Side-chain swaps in a nanobody against a minor tail protein

The starting design was a 113-residue nanobody (VHH), modelled with all three complementarity-determining regions (CDRs) against a minor tail protein, or possibly one domain of it. Every structure and effect on binding described here was computed, not measured.

Target sequence: MSTAMAPATVGSILTTVEDLDALPVGTIVLGDPEGTHSYEDNRQLALQKRSDGDSPAYWFPSWDTDIFNAIASDEAVERFHLGPFQVLWLPPAG

Starting nanobody: QVQLQESGGGLVQPGGSLRLSCAASGTDHEILSMGWYRQAPGKERELVASINFRGNTKYAESVEGRFTISRDNVKNTLYLQMNSLKPEDTAMYYCRDDLFGSWGQGTQVTVSS

Co-folded model of the target and the binder:
Amino acid sequence: MSTAMAPATVGSILTTVEDLDALPVGTIVLGDPEGTHSYEDNRQLALQKRSDGDSPAYWFPSWDTDIFNAIASDEAVERFHLGPFQVLWLPPAG
Amino acid sequence: QVQLQESGGGLVQPGGSLRLSCAASGTDHEILSMGWYRQAPGKERELVASINFRGNTKYAESVEGRFTISRDNVKNTLYLQMNSLKPEDTAMYYCRDDLFGSWGQGTQVTVSS
């Protein structure tokens, strides 16, 4: 059985650290797109993958470009359970 | 649903100290980033201090060196140690989950000679 991953497209639902790590820098995702967590507050957090070129890429909340609130893929998936993630936008190739 | 409850406010003379606490409950997840905000009468609510999951902190210029934010991740509790209090620090103080926007009810701090 092939394990090769097709590239994610806009609308793809992703759930794993590996899926998030494979996305290009610049990608925008929406966490908990169906709003299924038990909280009354909206936990649908839009995140953009960013890198300065010399450090690992992080996911930044749409309202903040400061690394202070930036989230690694494993933190987003495994620590804070922000998933699943829907791809909202992919950067252009090249 | 995250619920935030502040305590520790009160009346204190200039130069005095207070320690505020904010207990967080009602969530299955650790809160990524938390902050203390304050609002004096007739003014906009302003950030006082923030702390993220990694322990990094930020402070408003007006409180830097006098206030210290900290958290206890085991108890899900946020603290603000306020030293060298000035009348200008008089305000209602709120804790907040900075990523998702949940607010506490507030605790009053009054610094008066």
């Amino acid at each position: 059985m092939s394990t090769a991953m097709a590239p994610a497209t806009v609308g793809s639902i992703l759930t794993t650290v590996e899926d998030l790590d494979a996305l290009p820098v610049g990608t925008i995702v929406l966490g908990d797109p169906e709003g299924t967590h038990s909280y009354e507050d909206n936990r649908q957090l839009a995140l953009q993958k960013r890198s300065d070129g010399d450090s690992p890429a992080y996911w930044f909340p749409s309202w903040d470009t400061d690394i202070f609130n930036a989230i690694a893929s494993d933190e987003a998936v495994e620590r804070f359970h922000l998933g699943p993630f829907q791809v909202l936008w992919l950067p252009p190739a090249g | 649903q995250v619920q935030l409850q502040e305590s520790g406010g009160g009346l204190v003379q200039p130069g005095g100290s207070l320690r505020l606490s904010c207990a967080a409950s009602g969530t299955d997840h650790e809160i990524l980033s938390m902050g203390w905000y304050r609002q004096a009468p007739g003014k906009e609510r302003e950030l006082v201090a923030s702390i993220n999951f990694r322990g990094n902190t930020k402070y408003a210029e007006s409180v830097e060196g006098r206030f210290t934010i900290s958290r206890d991740n085991v108890k899900n509790t946020l603290y603000l140690q306020m030293n060298s209090l000035k009348p200008e620090d008089t305000a209602m103080y709120y804790c907040r989950d900075d990523l998702f926007g949940s607010w506490g009810q507030g605790t009053q701090v009054t610094v008066s000679s």

Residues are numbered sequentially along each chain, not by an antibody scheme. In CDR1, H29 lay against target H81, E30 formed a salt bridge with target R79 and touched F80, L32 rested on target I71 and F80, and S33 hydrogen-bonded to target N69.

In CDR2, S50, N52, N56 and K58 gathered around target F68, with N52 bonding to its backbone and K58 also pairing with target D66. Binder F53 leaned on target R79 and F80, while binder R54 bonded to the backbone of target A70 and formed a salt bridge with E75. In CDR3, L99 met target P61 and W63, and F100 met target R43 and L45. This design was the first reference, the running best against which each variant was judged.

1. T27S/D28P was predicted to leave binding about the same. Neither CDR1 residue had held a steady contact with the target, and afterwards only the proline grazed target Y39. This stretch seemed peripheral enough to tolerate a lost charge and a stiffer backbone. The reference was unchanged.

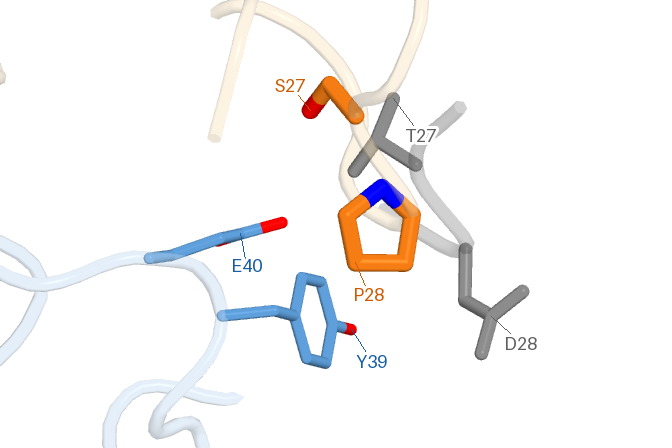
T27S/D28P near target Y39 and E40, with old side chains gray, new ones orange and target residues blue. Each close-up shows one of several predicted models, with close polar atoms joined by dashes; the discussion ignores those that don't recur across predictions.

2. E30W/S33E was expected to hurt binding badly. The CDR1 swaps removed the acid paired with target R79 and the small hydroxyl bonded to target N69, putting larger groups in both places. The variant could not be placed reliably on the target, and the blame could not be divided between the swaps.

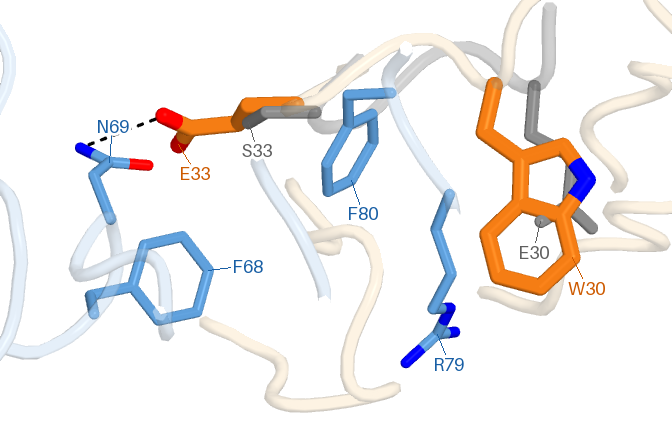
E30W/S33E with target F68, N69, R79 and F80.

3. S102T made no appreciable difference to predicted binding. The CDR3 serine had only brushed target D41, and threonine found no lasting partner. A backbone hydrogen bond appeared between binder L99 and target W63 without any net benefit, and the swap was not kept.

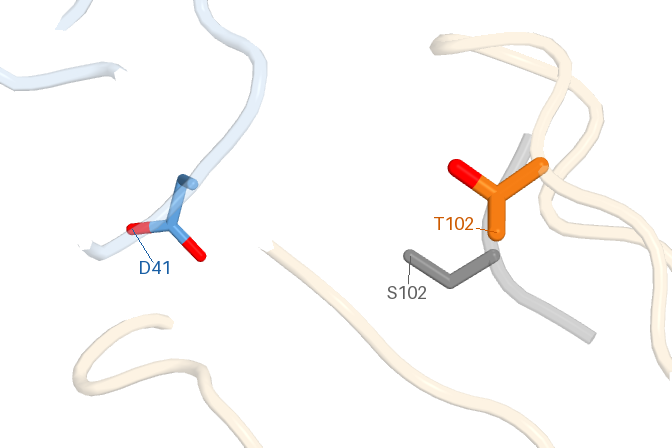
S102T beside target D41.

4. R54K was predicted to impair binding. The CDR2 arginine had engaged both the backbone of target A70 and the carboxylate of E75, whereas the lysine variant gave no dependable model of the complex. Since lysine keeps the positive charge, arginine's reach and its broad hydrogen-bonding guanidinium group probably mattered.

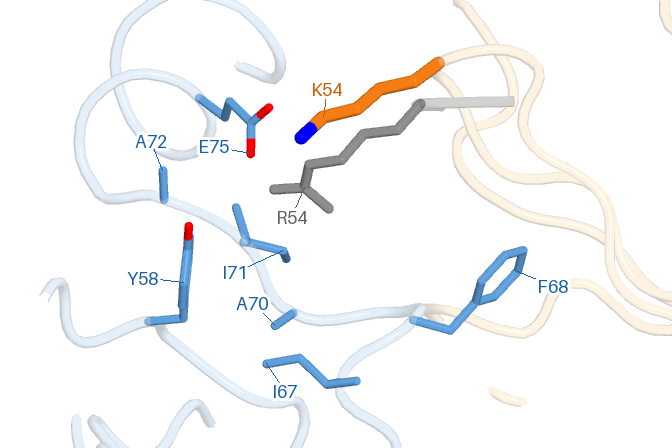
R54K with nearby target residues, including A70, I71, A72 and E75.

5. S50A came out about neutral for predicted binding. Alanine sat against target F68 as the CDR2 serine had, suggesting that the hydroxyl was dispensable beside this ring. Binder H29 also picked up a contact with target R43, but the starting design remained the reference.

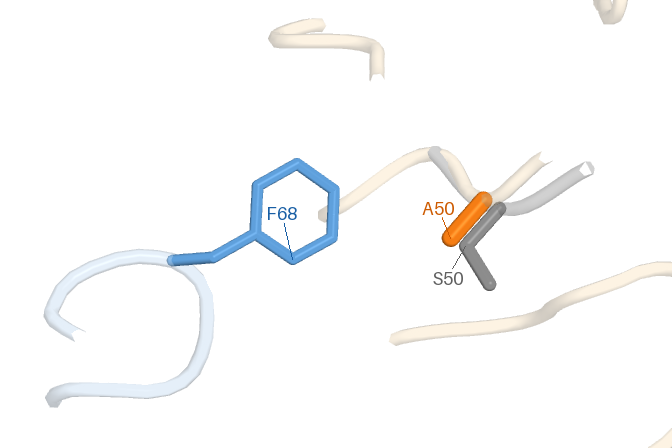
S50A next to target F68.

6. N52Y was expected to hurt binding. The CDR2 asparagine had lain against target F68 while bonding to its backbone. No trustworthy placement emerged with tyrosine, whose ring may have been too large for a site where a short amide approached the target's main chain.

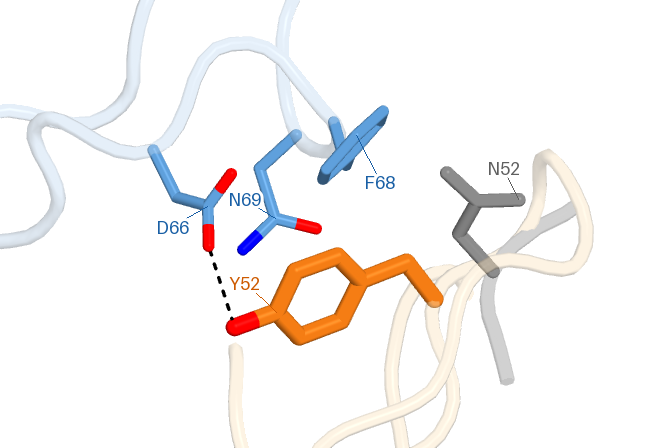
N52Y with target D66, F68 and N69.

7. L99I was predicted to improve binding, and the variant became the reference. The CDR3 leucine had touched target P61 and W63; isoleucine kept W63 and exchanged P61 for L45 and N69. The two side chains are equal in size and similarly hydrophobic, so branching closer to the backbone probably gave a better fit.

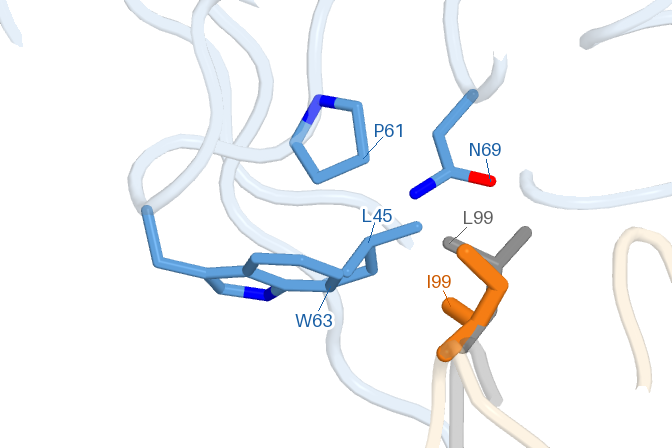
L99I among target L45, P61, W63 and N69.

8. E30Q/K58N was predicted to impair binding severely. In CDR1, Q30 stayed against target F80, but the salt bridge to R79 became a hydrogen bond. In CDR2, N58 stayed against target F68 but lost the bridge to D66. Binder H29 also left target H81. With packing preserved at both swapped sites, the lost charge pairs were the likely cause, though neither was tested alone.

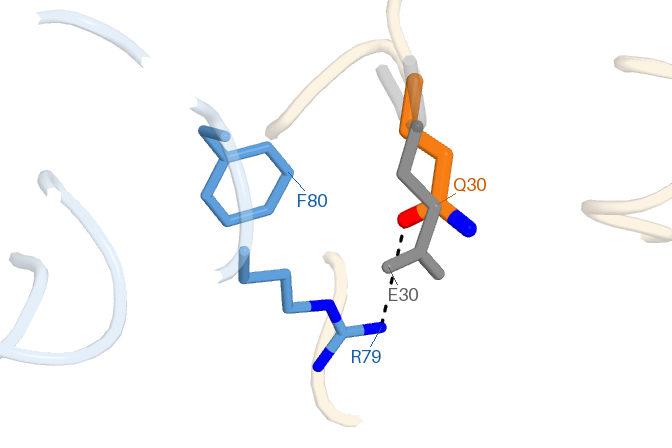
The E30Q swap with target R79 and F80.

9. F53Y was expected to hurt binding. In the reference, this CDR2 ring rested on target I71, E75, R79 and F80. Tyrosine lost I71 while adding hydrogen bonds to target E75 and the A70 backbone. A hydroxyl must shed water to enter an interface, and the new bonds may not have repaid that cost.

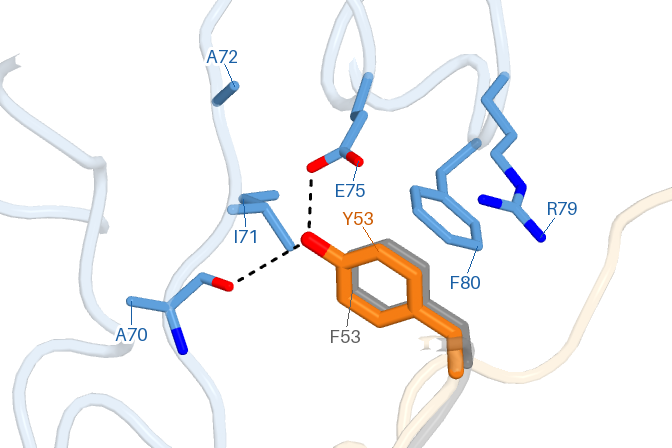
F53Y with target A70, I71, A72, E75, R79 and F80.

10. S33N was expected to help binding and was carried forward alongside L99I. Asparagine preserved the CDR1 hydrogen bond to target N69. Elsewhere, binder L32 gained target L82, while binder F53 lost target I71 and binder I99 lost target N69. The longer side chain may have let the loops settle differently, but these mixed changes did not clearly explain the gain.

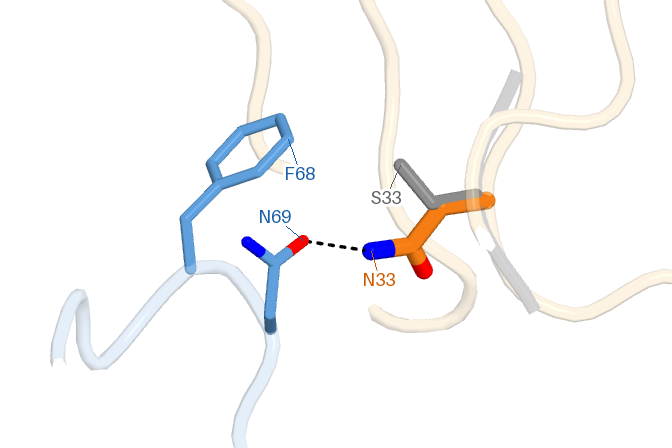
S33N beside target F68 and N69.

11. G55L left predicted binding essentially where it was. Neither glycine nor leucine engaged the target consistently from this CDR2 position, so the added hydrophobic surface apparently had nothing to cover. The reference kept its glycine.

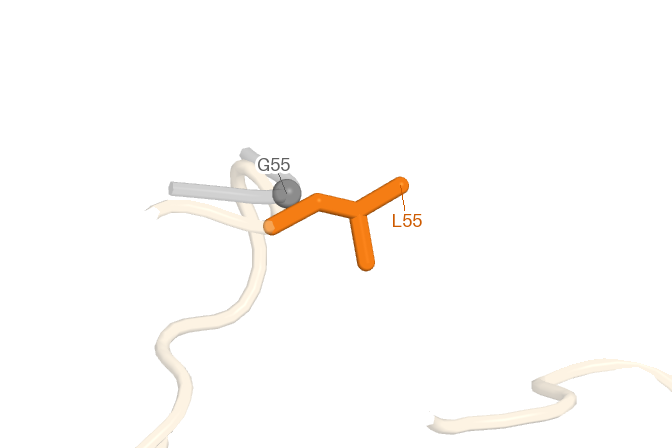
G55L, with no target residue close enough to draw.

12. F100Y was predicted to impair binding. The CDR3 phenylalanine had lain against target R43 and L45, and tyrosine held only R43. Accommodating the polar hydroxyl may have drawn the ring away from its hydrophobic partner.

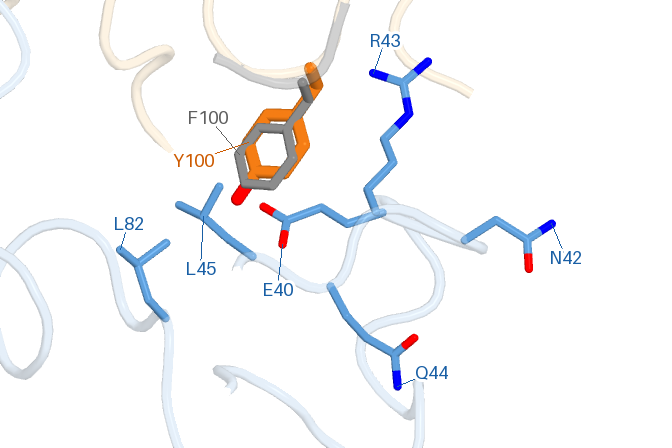
F100Y with surrounding target residues, including R43, L45 and L82.

13. F53Y, now tried on the reference containing N33, was expected to hurt binding greatly. Phenylalanine here touched target E75 and F80. Tyrosine kept both, added target I71, and hydrogen-bonded to E75 and the backbones of A70 and A72. These richer contacts did not explain the loss, although a penalty for burying the hydroxyl would fit both attempts.

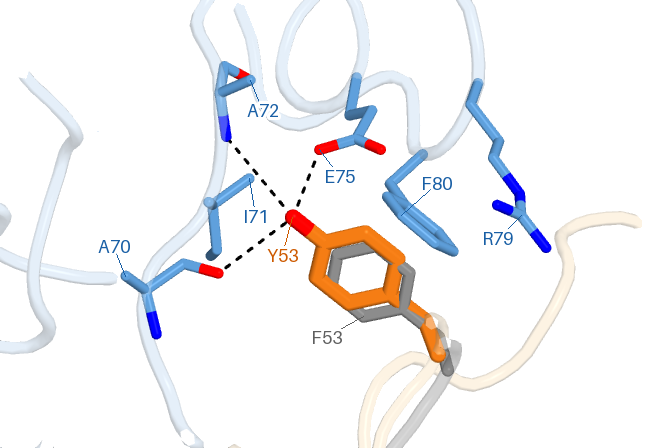
F53Y amid target A70, I71, A72, E75, R79 and F80.

14. F53N/F100Y was predicted to impair binding sharply. It removed the CDR2 ring from target E75 and F80 and added a hydroxyl to the CDR3 ring beside target R43 and L45. The resulting complex was too uncertain to interpret. F100Y alone had cost less on the same reference, suggesting that a small polar residue at binder position 53 did further harm.

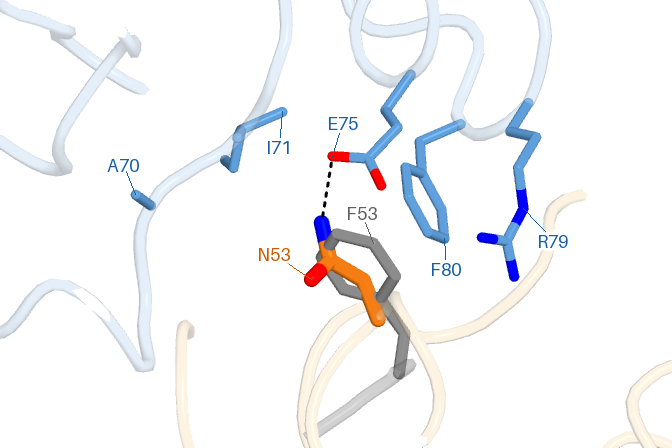
The F53N swap with target A70, I71, E75, R79 and F80.

15. N52D was expected to hurt binding severely, and the variant had no reliable placement. Aspartate is close to asparagine in shape but lacks the amide hydrogens that could have supplied the bond to the backbone of target F68. It would also bring a negative charge beside that ring. Together with N52Y, this suggested a need for a compact, neutral hydrogen-bond donor.

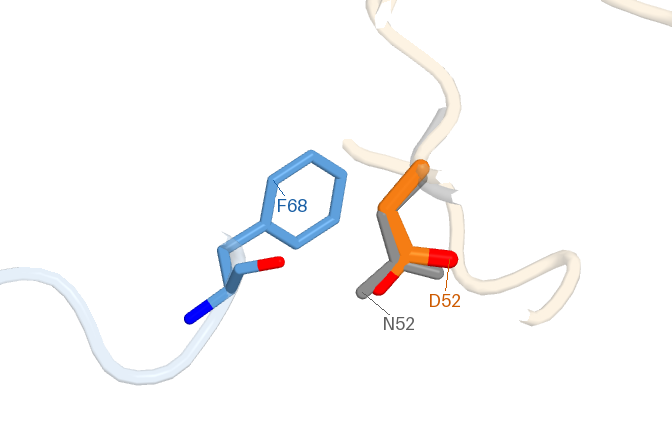
N52D next to target F68.

16. N33Q brought a large predicted loss of binding. The CDR1 asparagine had bonded to target N69, but with the same amide one carbon farther out, no convincing arrangement was found. Serine and asparagine had both been accommodated, so length was the likely problem, which would also fit the earlier variant containing S33E.

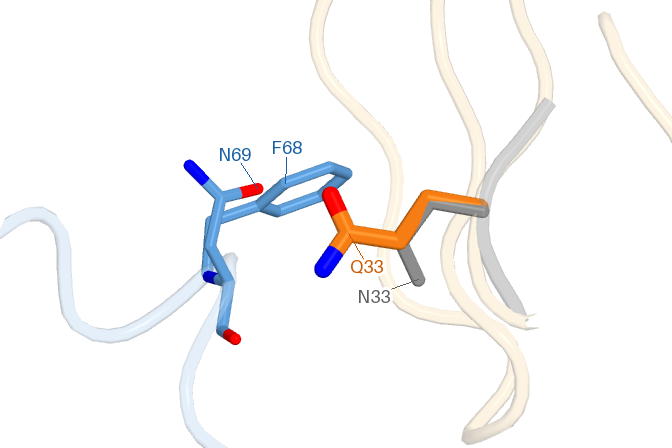
N33Q with target F68 and N69.

17. H29E/L32I was predicted to improve binding, and both CDR1 swaps joined the reference. Histidine had simply rested on target H81. Glutamate kept that contact, hydrogen-bonded to target H37 and H81, and lay against R43, whose positive charge should suit an acid. Isoleucine covered target I71, F80 and L82 as leucine had. The visible changes were at binder position 29, but no variant separated the two contributions.

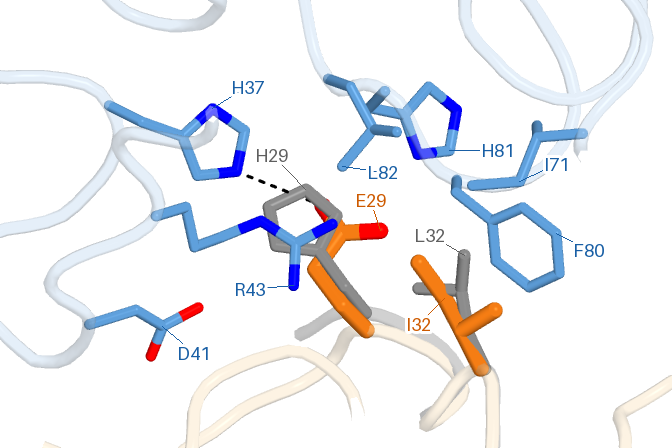
H29E/L32I with target H37, D41, R43, I71, F80, H81 and L82.

18. E29T/I99R was expected to hurt binding heavily, and the nanobody shifted on the target. Binder T29 touched target H37 and Y39 without the glutamate's hydrogen bonds, and binder R99 kept target W63 but lost L45. Binder I32 left target I71 and L82, and binder F100 left target R43. Binder V2 met target Y39, and binder D97 bonded to it while coming close to the like-charged target D41. The disruption was widespread and could not be assigned to either swap alone.

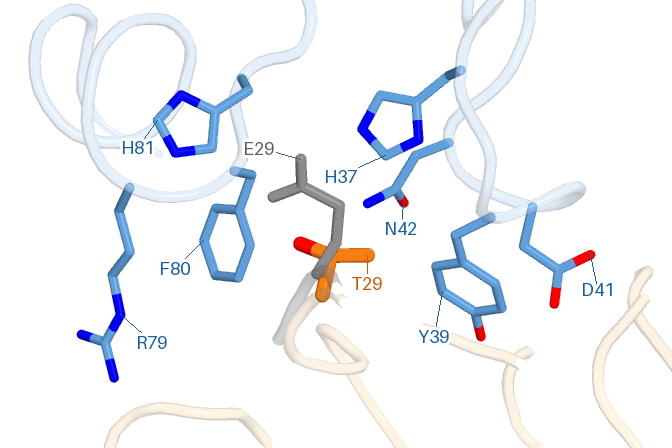
The E29T swap with neighbouring target residues, including H37, Y39 and H81.

19. I32K was predicted to impair binding drastically. The CDR1 isoleucine had occupied the hydrophobic patch formed by target I71, F80 and L82, and the lysine variant could not be positioned with confidence. Burying a charge among those nonpolar side chains was probably too costly, and the reference stood.

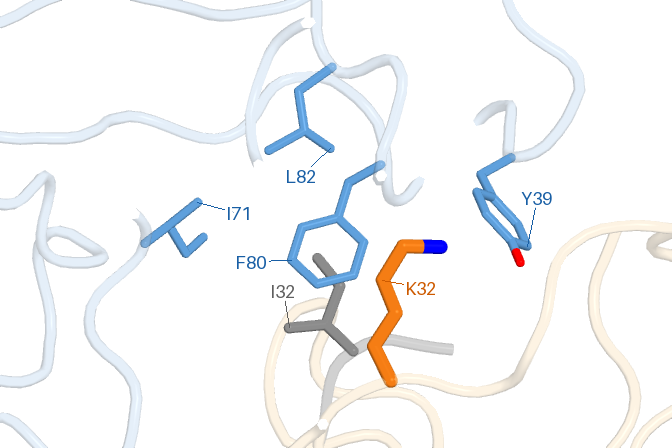
I32K with target Y39, I71, F80 and L82.

The best design was variant 17, carrying H29E/L32I/S33N/L99I. It was predicted to bind far better than the starting nanobody, with moderate confidence in its modelled interface.

Final nanobody: QVQLQESGGGLVQPGGSLRLSCAASGTDEEIINMGWYRQAPGKERELVASINFRGNTKYAESVEGRFTISRDNVKNTLYLQMNSLKPEDTAMYYCRDDIFGSWGQGTQVTVSS

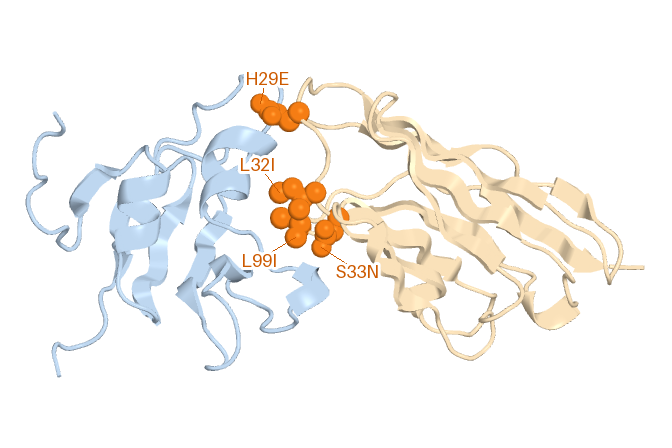
The whole final complex, with the target pale blue, the binder pale orange and side chains that differ from the start as orange spheres.

Against this target, the predictions favored well-fitted nonpolar side chains on the hydrophobic patches. Binder position 32 suited isoleucine or leucine against target I71, F80 and L82, and position 99 preferred isoleucine against target L45 and W63. Phenylalanine was favored at binder position 53, beside target F80, and at position 100, beside target R43 and L45.

Around these, the predictions favored polar groups of particular charge and length. The best design paired binder E30, R54 and K58 with target R79, E75 and D66, respectively, and set binder E29 among target H37, R43 and H81, although that glutamate was only ever tested alongside I32. Asparagine was preferred at binder position 33 for target N69, and at position 52 for the backbone of target F68. Binder positions 27, 28, 50, 55 and 102 tolerated the swaps tried without benefit.

The predictions argued against adding charge at binder positions 32 or 52, putting a bulky ring at 52, going longer than asparagine at 33, substituting lysine at 54, or neutralizing 30 and 58 together. They also disfavored tyrosine in place of either interface phenylalanine, even where its hydroxyl made new hydrogen bonds.